# Fitting a minibinder to a helical face of UPF0122 protein MFMK1_002037

This site mixes greasy side chains with acidic and basic ones, so a binder has to cover nonpolar surface without burying a charge that has no partner. The target is the UPF0122 protein MFMK1_002037 from Bacillota, possibly just one domain of it, and the binder has 63 residues in three helices. All structures and binding outcomes here come from computation, not experiment.

Target sequence: MLVKTTRMARLFDFYGELLTEKQQLMIELYYHHDLSLGEISDQLAVSRQAVHDNLRRTEKILQEYENKIKLISRYENITLEIIGLQNLLDEAVQDPHLKQRGKKMLDAVKEKLIP

Starting binder: SEKAAKKKFKEIVKEILDAMDDGDDDDKVTDEQFFALLALREYIPEAKGKKGLYERIIEKRNQ

Predicted complex (target, then binder):
Amino acid sequence: MLVKTTRMARLFDFYGELLTEKQQLMIELYYHHDLSLGEISDQLAVSRQAVHDNLRRTEKILQEYENKIKLISRYENITLEIIGLQNLLDEAVQDPHLKQRGKKMLDAVKEKLIP
Amino acid sequence: SEKAAKKKFKEIVKEILDAMDDGDDDDKVTDEQFFALLALREYIPEAKGKKGLYERIIEKRNQ
Repeated sequence: MLVKTTRMARLFDFYGELLTEKQQLMIELYYHHDLSLGEISDQLAVSRQAVHDNLRRTEKILQEYENKIKLISRYENITLEIIGLQNLLDEAVQDPHLKQRGKKMLDAVKEKLIP
Repeated sequence: SEKAAKKKFKEIVKEILDAMDDGDDDDKVTDEQFFALLALREYIPEAKGKKGLYERIIEKRNQ
């Protein structure tokens, strides 16, 4: 259980639909509902070892999807570049009409990428 | 629909992984595939009417 909680949450949000329903349930119980391995074990009537092994396998599967597809990495890089362009407009462009126009274009791109 | 979006999401992922398994020169996810996956991902959470796990965890930490 060494994967950071926020990292696992992002992996789950991007790739969770590729998991089985059982895998999704265990992730939700552990990360959202903060149940211990013992509490999950009791609730699902499986051993603590089976819960631990399932969670660990699921984390590895999610990490492998990101390693190959890099959906999160690419999304984050694009977001950072958009922020960099916004900062550049604020600093380098003096014409208020060009600045506003550039900001509108970047906002439109951001809306297409981020809900 | 949510069901159709989930199916298409899985199909695109399968296409990407199949291309990698065929030993293609490490072809990266195309721009078209990337934007499709992002769009489909957004659709699925809203169709369910629930926040993603990351947002729920961050809200908990912020009290």

Each variant is made from the incumbent, the best design so far, and compared with it. Substitutions are always in the binder, and they carry forward only when a variant becomes the incumbent.

## The surface around target D13

The first variant is R41H/E42D/Y54F. On binder helix 2, R41 lies against target F14 and E42 against target P115. On helix 3, Y54 covers target T6, A9 and R10 while its backbone hydrogen-bonds to target D13.

This variant is predicted to bind far more weakly. The binder shifts and F54 has no lasting contact, although H41 and D42 keep their neighbours. Losing the tyrosine hydroxyl may matter, but its effect cannot be separated from the other changes.

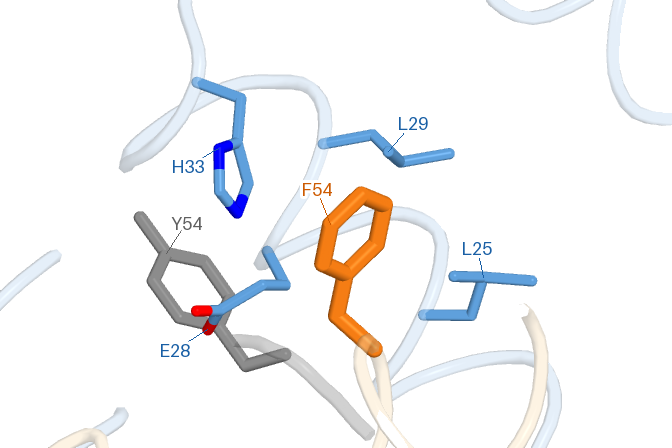
Y54F with the old binder overlaid on the new pose, showing the old side chain in gray, the new in orange, and target L25, E28, L29 and H33 in blue. These views use one predicted model apiece and draw its polar contacts as dashes; the description keeps to bonds found in a majority of the models.

G52S adds a small polar side chain to a loop glycine that only grazes target D13. Predicted binding is essentially unchanged. The serine touches that aspartate and hydrogen-bonds to it, perhaps gaining no more than both groups give up in bonds to water.

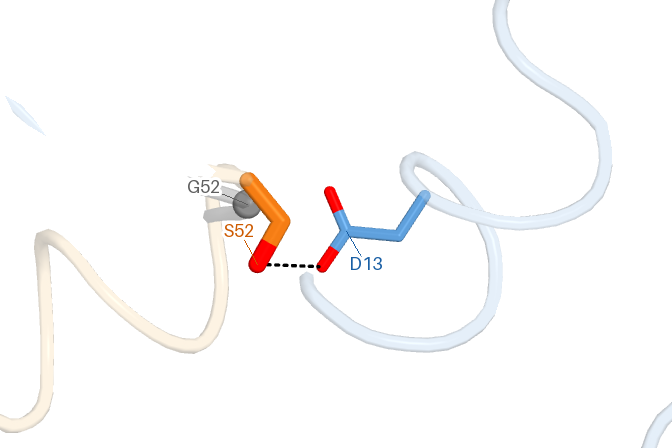
G52S beside target D13.

In F9L/E42K/L53I, the original F9 touches target L18 and E42 touches target P115. Binder L53 sits among target A9, F12 and H32, with its backbone bonded to target D13.

The combination is predicted to bind more weakly. All three positions keep their partners, and I53 also reaches target Y31, but binder R56 loses its salt bridge to target E28, and binder L17 and I57 lose some packing. Branching closer to the backbone at position 53 might nudge helix 3, though that substitution is not isolated.

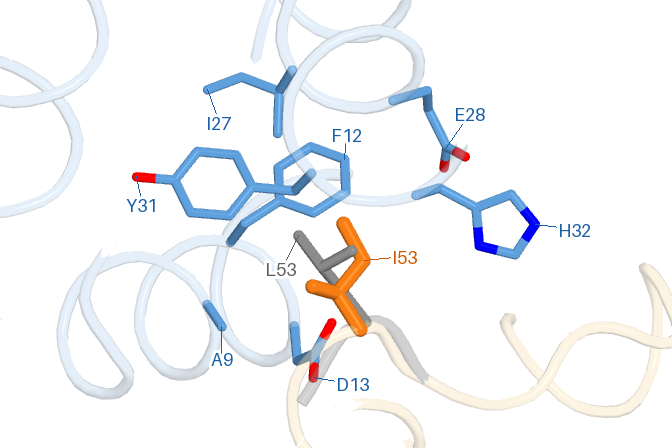
L53I among target A9, F12, D13, Y31 and H32.

## Nonpolar contacts across the three helices

I16M/F34V/L53N alters every binder helix. I16 rests on target I69, F34 spans target L71, R74, Y75 and I78, and L53 occupies the patch around target F12. Much weaker binding is predicted, and the binder cannot be placed reliably. Shrinking an aromatic side chain while making a leucine polar plausibly removes too much hydrophobic contact.

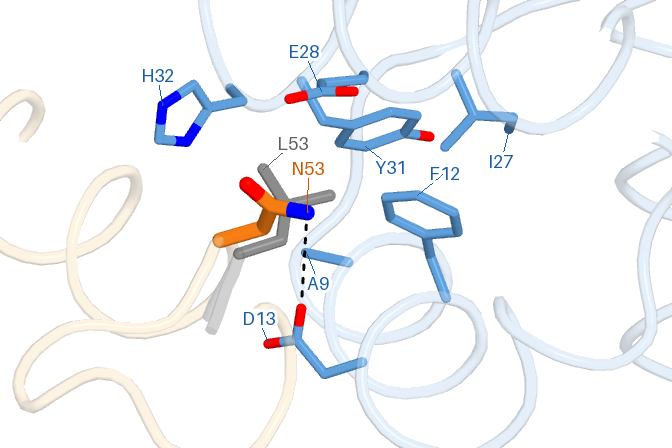
L53N with target A9, F12, D13, Y31 and H32 nearby.

M20I replaces a helix 1 methionine that leans on target K68. The variant is expected to bind about as tightly as the incumbent. Isoleucine meets the same lysine, suggesting that either nonpolar shape serves here.

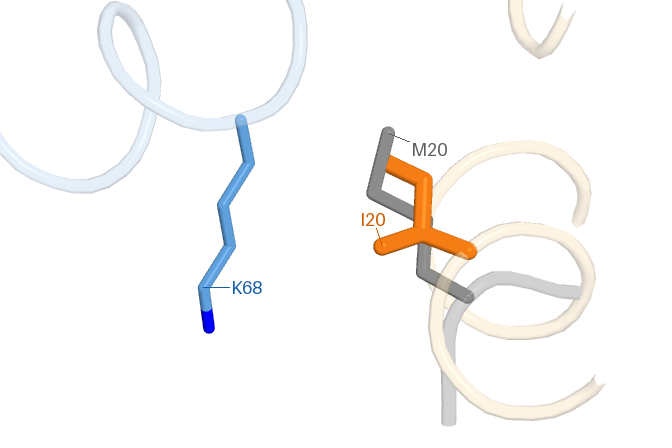
M20I next to target K68.

L53N now comes alone, replacing the leucine that contacts target A9, F12 and H32. It is predicted to bind more weakly. Asparagine adds a hydrogen bond to target D13 but lets go of target F12 and H32, and the salt bridges from binder K48 and R56 disappear. The new bond apparently cannot repay the lost packing. Since I16M/F34V/L53N fares worse still, its other substitutions probably add damage.

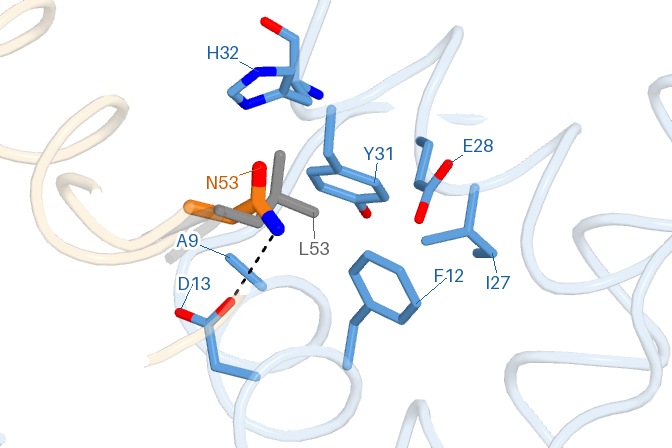
L53N amid target A9, F12, D13 and H32.

Next is I44L/Y54E/I58V. Binder I44 touches target E17, Y54 lies over target T6, A9 and R10, and I58 has no regular partner. The prediction is for far weaker binding. L44 keeps its contact, but E54 makes none that persists, and in the shifted complex binder L53 leaves target A9 and F12 and picks up L29 and H33. A likely contributor is the exchange of a broad ring for a carboxylate near the acidic target D13.

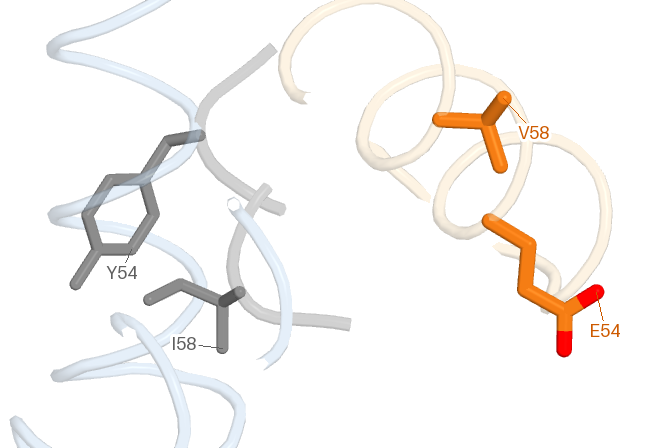
Y54E and I58V, with the old binder overlaid on the new pose and no target residue near enough to draw.

## Salt bridges and the neighbourhood of target R74

R41E/G52Q/R56L removes two arginines and enlarges the loop glycine beside target D13. Binder R41 contacts target F14, while R56 pairs with target E28 and both touches and hydrogen-bonds to target H32. This design is predicted to bind much more weakly, and no dependable arrangement of the complex emerges. Making the binder more negative may suit this partly acidic surface poorly, but there are no new contacts to check that against.

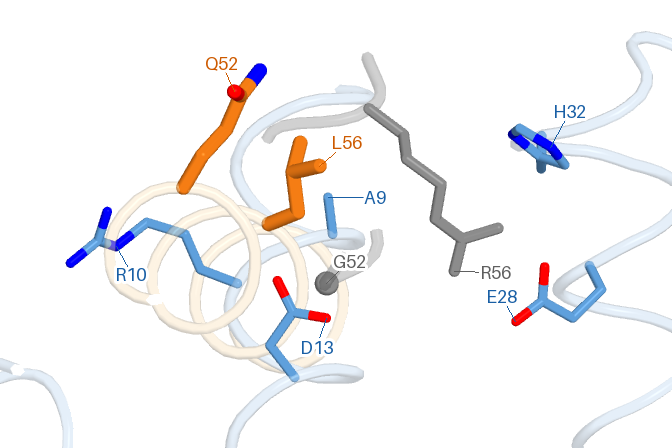
R56L and G52Q, with the variant overlaid on the earlier pose near target A9, R10, D13, E28 and H32.

I16L/L17F/D31T changes the binder's contact with target I69, its neighbour against target Y65 and K68, and the aspartate paired with target R74. Modelled binding is weaker. F17 gains target E64 and a backbone hydrogen bond to target K68, but L16 disengages, and T31 offers target R74 a hydrogen bond in place of the salt bridge. Those losses, with others elsewhere, seem to outweigh what the larger ring adds.

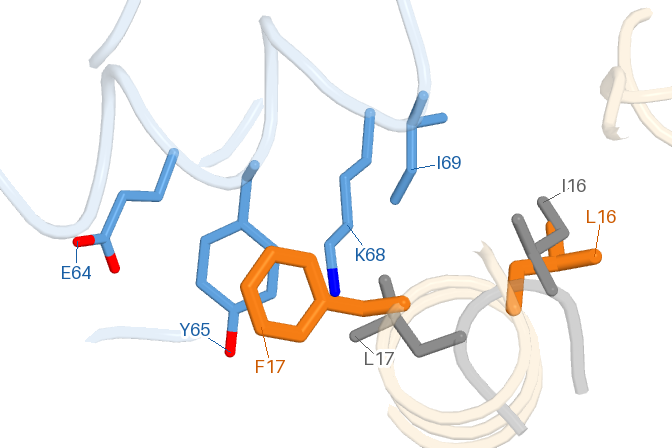
L17F and I16L facing target E64, Y65, K68 and I69.

F34H/L38E/Y54L replaces two helix 2 residues that share target L71 and Y75, along with the tyrosine over target T6, A9 and R10. The result is predicted to bind far more weakly. The binder moves, H34 loses steady contact, and E38 forms a salt bridge with target R74 instead of its old packing. Because L54 retains the tyrosine's contacts, suspicion falls mainly on putting polar groups against the hydrophobic patch.

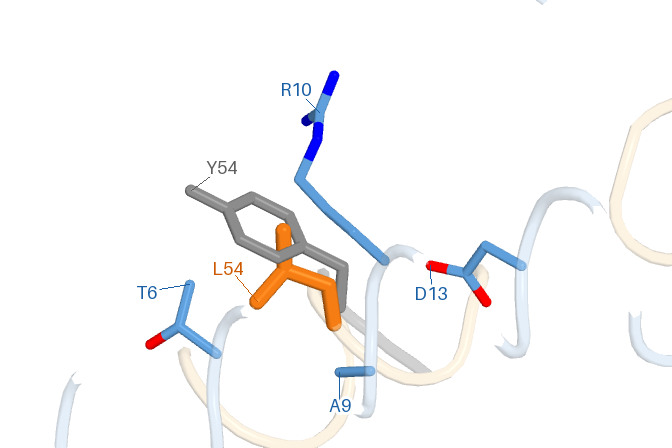
Y54L against target T6, A9, R10 and D13.

## Target F14 and the C-terminal tail

In L38I/E42K/E59D, the original L38 contacts target L71 and Y75, E42 meets target P115, and E59 has no consistent partner. This variant is predicted to bind more tightly and becomes the incumbent.

I38 keeps target Y75 and trades target L71 for F14 and I114, while K42 stays on target P115. A few contacts lapse, including the salt bridge from binder K48 to target E17. A better nonpolar fit at position 38 is a reasonable explanation, and lysine may suit the end of the target chain. No substitution is isolated, however, and E42K also appears in the unsuccessful F9L/E42K/L53I.

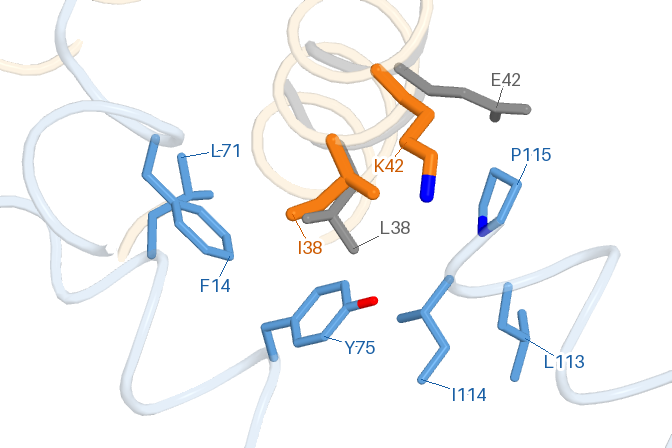
L38I and E42K near target F14, L71, Y75, L113, I114 and P115.

On that background comes K6Q/K10A/R41M. Binder K6 forms a salt bridge with target E17, K10 only brushes target E17 and L18, and R41 now lies against target D13 and F14. Predicted binding weakens sharply, leaving no trustworthy placement of the binder. Removing three positive charges near acidic residues could be responsible, as could the loss of the arginine in particular.

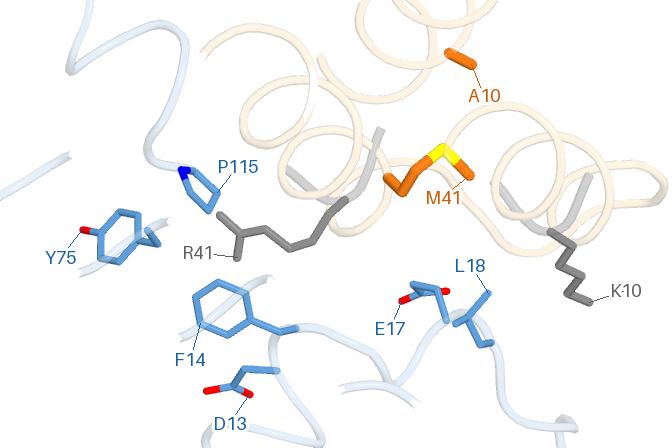
R41M and K10A with target D13, F14, E17, L18, Y75 and P115.

## The loop and flanking helices

G52S returns in the new incumbent, where the glycine still scarcely reaches target D13. Again, computed binding hardly moves. Serine touches the aspartate, this time without the hydrogen bond, and binder F35 and I57 gain some packing. Extra contacts evidently need not improve the prediction.

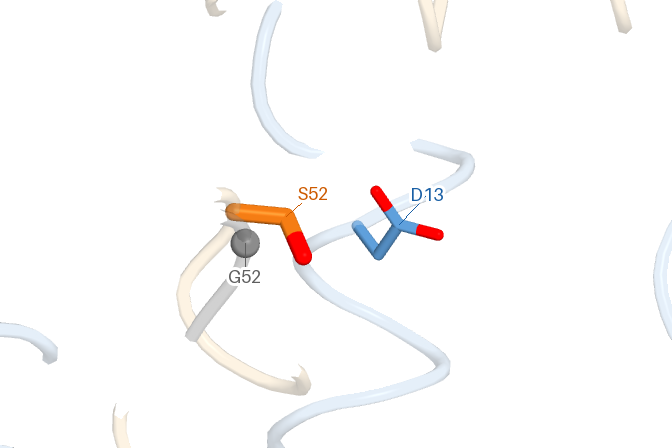
G52S alongside target D13.

I16T puts a smaller, more polar residue where helix 1 meets target I69. The variant is predicted to bind more weakly. Threonine fails to hold that contact, and nothing else changes notably. Leucine also loses it in I16L/L17F/D31T, so isoleucine's shape probably matters as well as its greasiness.

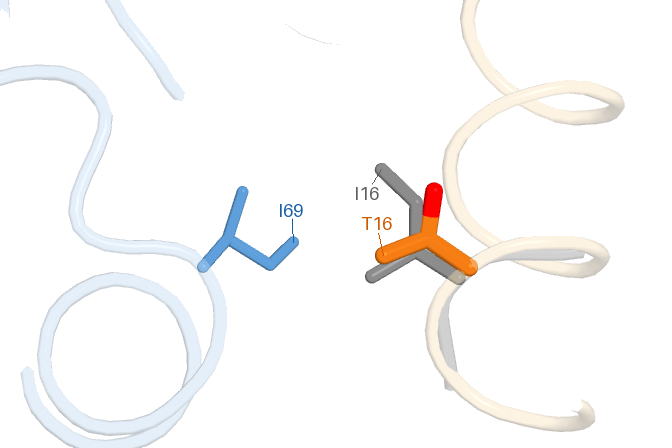
I16T opposite target I69.

R56Y exchanges the helix 3 arginine that pairs with target E28 and rests on target H32. Weaker binding is expected. Tyrosine stays against that histidine and hydrogen-bonds to its backbone and to target D34, while binder K60 loses its own bond to the histidine's backbone. Binder K50 takes over the pairing with target E28, yet the rearranged network appears to be a poorer one.

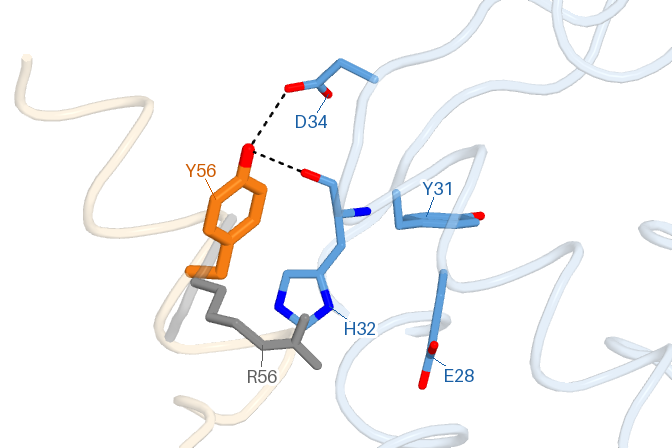
R56Y among target E28, Y31, H32 and D34.

K6Q alone neutralizes the helix 1 lysine that touches target E17 and forms a salt bridge with it. The design is predicted to bind more tightly and takes over as incumbent. Glutamine hydrogen-bonds to the glutamate, and binder K48 regains its salt bridge there, so the benefit may come from giving target E17 two compatible partners. This also suggests that K6Q/K10A/R41M suffers from its other substitutions or from their combination.

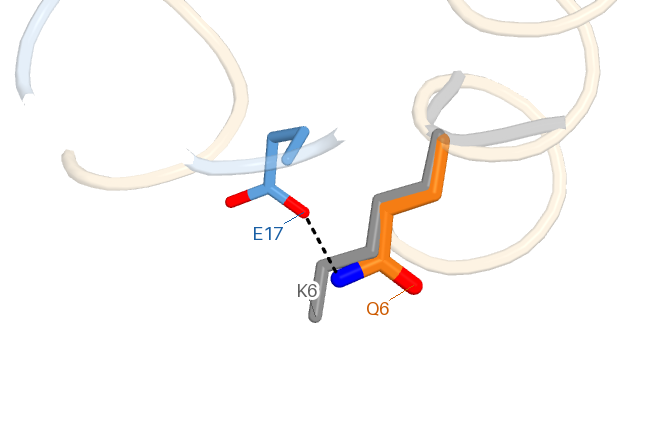
K6Q beside target E17.

D22A removes a helix 1 carboxylate that has no sustained contact with the target. Predicted binding stays level, and the incumbent stands. Alanine makes no steady contact either, consistent with a position outside the interface.

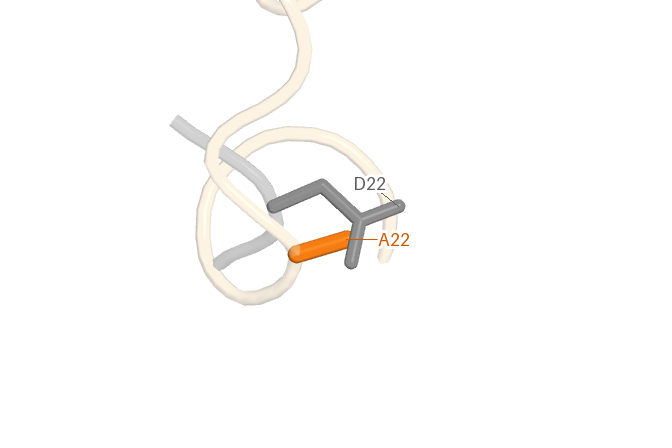
D22A, with no target residue close enough to show.

## What this target wants from a binder

The best design overall carries K6Q/L38I/E42K/E59D. It is predicted to bind far more tightly than the starting binder, and its interface is modelled with confidence.

Final binder: SEKAAQKKFKEIVKEILDAMDDGDDDDKVTDEQFFALIALRKYIPEAKGKKGLYERIIDKRNQ

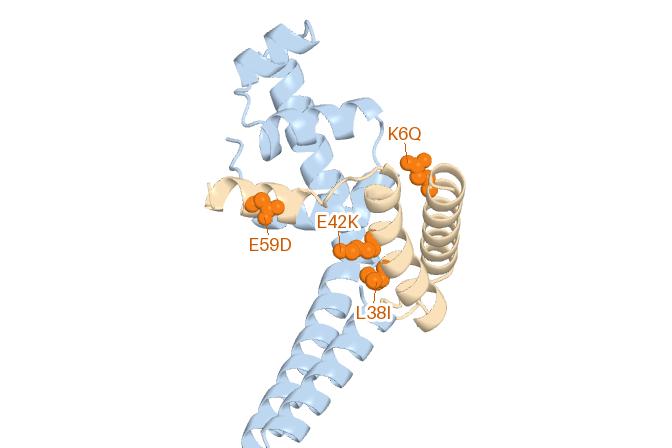
The final complex, with the target in pale blue, the binder in pale orange and side chains that differ from the start as orange spheres.

The predictions favor well-fitted hydrophobic side chains on all three binder helices. These are I16 against target I69, F34 across target L71, R74, I78 and I114, I38 among target F14, Y75 and I114, and L53 against target A9, F12, Y31 and H32, with binder Y54 covering target T6, A9 and R10. Single substitutions support positions 16 and 53, while the evidence for the others comes from combinations.

Around that packing, the favored design offers Q6 and K48 to target E17, R56 to target E28, and D31 to target R74. Binder R41, against target F14, looks worth keeping: every variant that replaces it is predicted to bind far more weakly, although none changes it alone. Binder positions 20, 22 and 52 tolerate the substitutions tried singly.

The predictions argue against putting polar or smaller residues into the hydrophobic contacts, adding acids near target D13, and trading established packing or the R56 salt bridge for extra hydrogen bonds.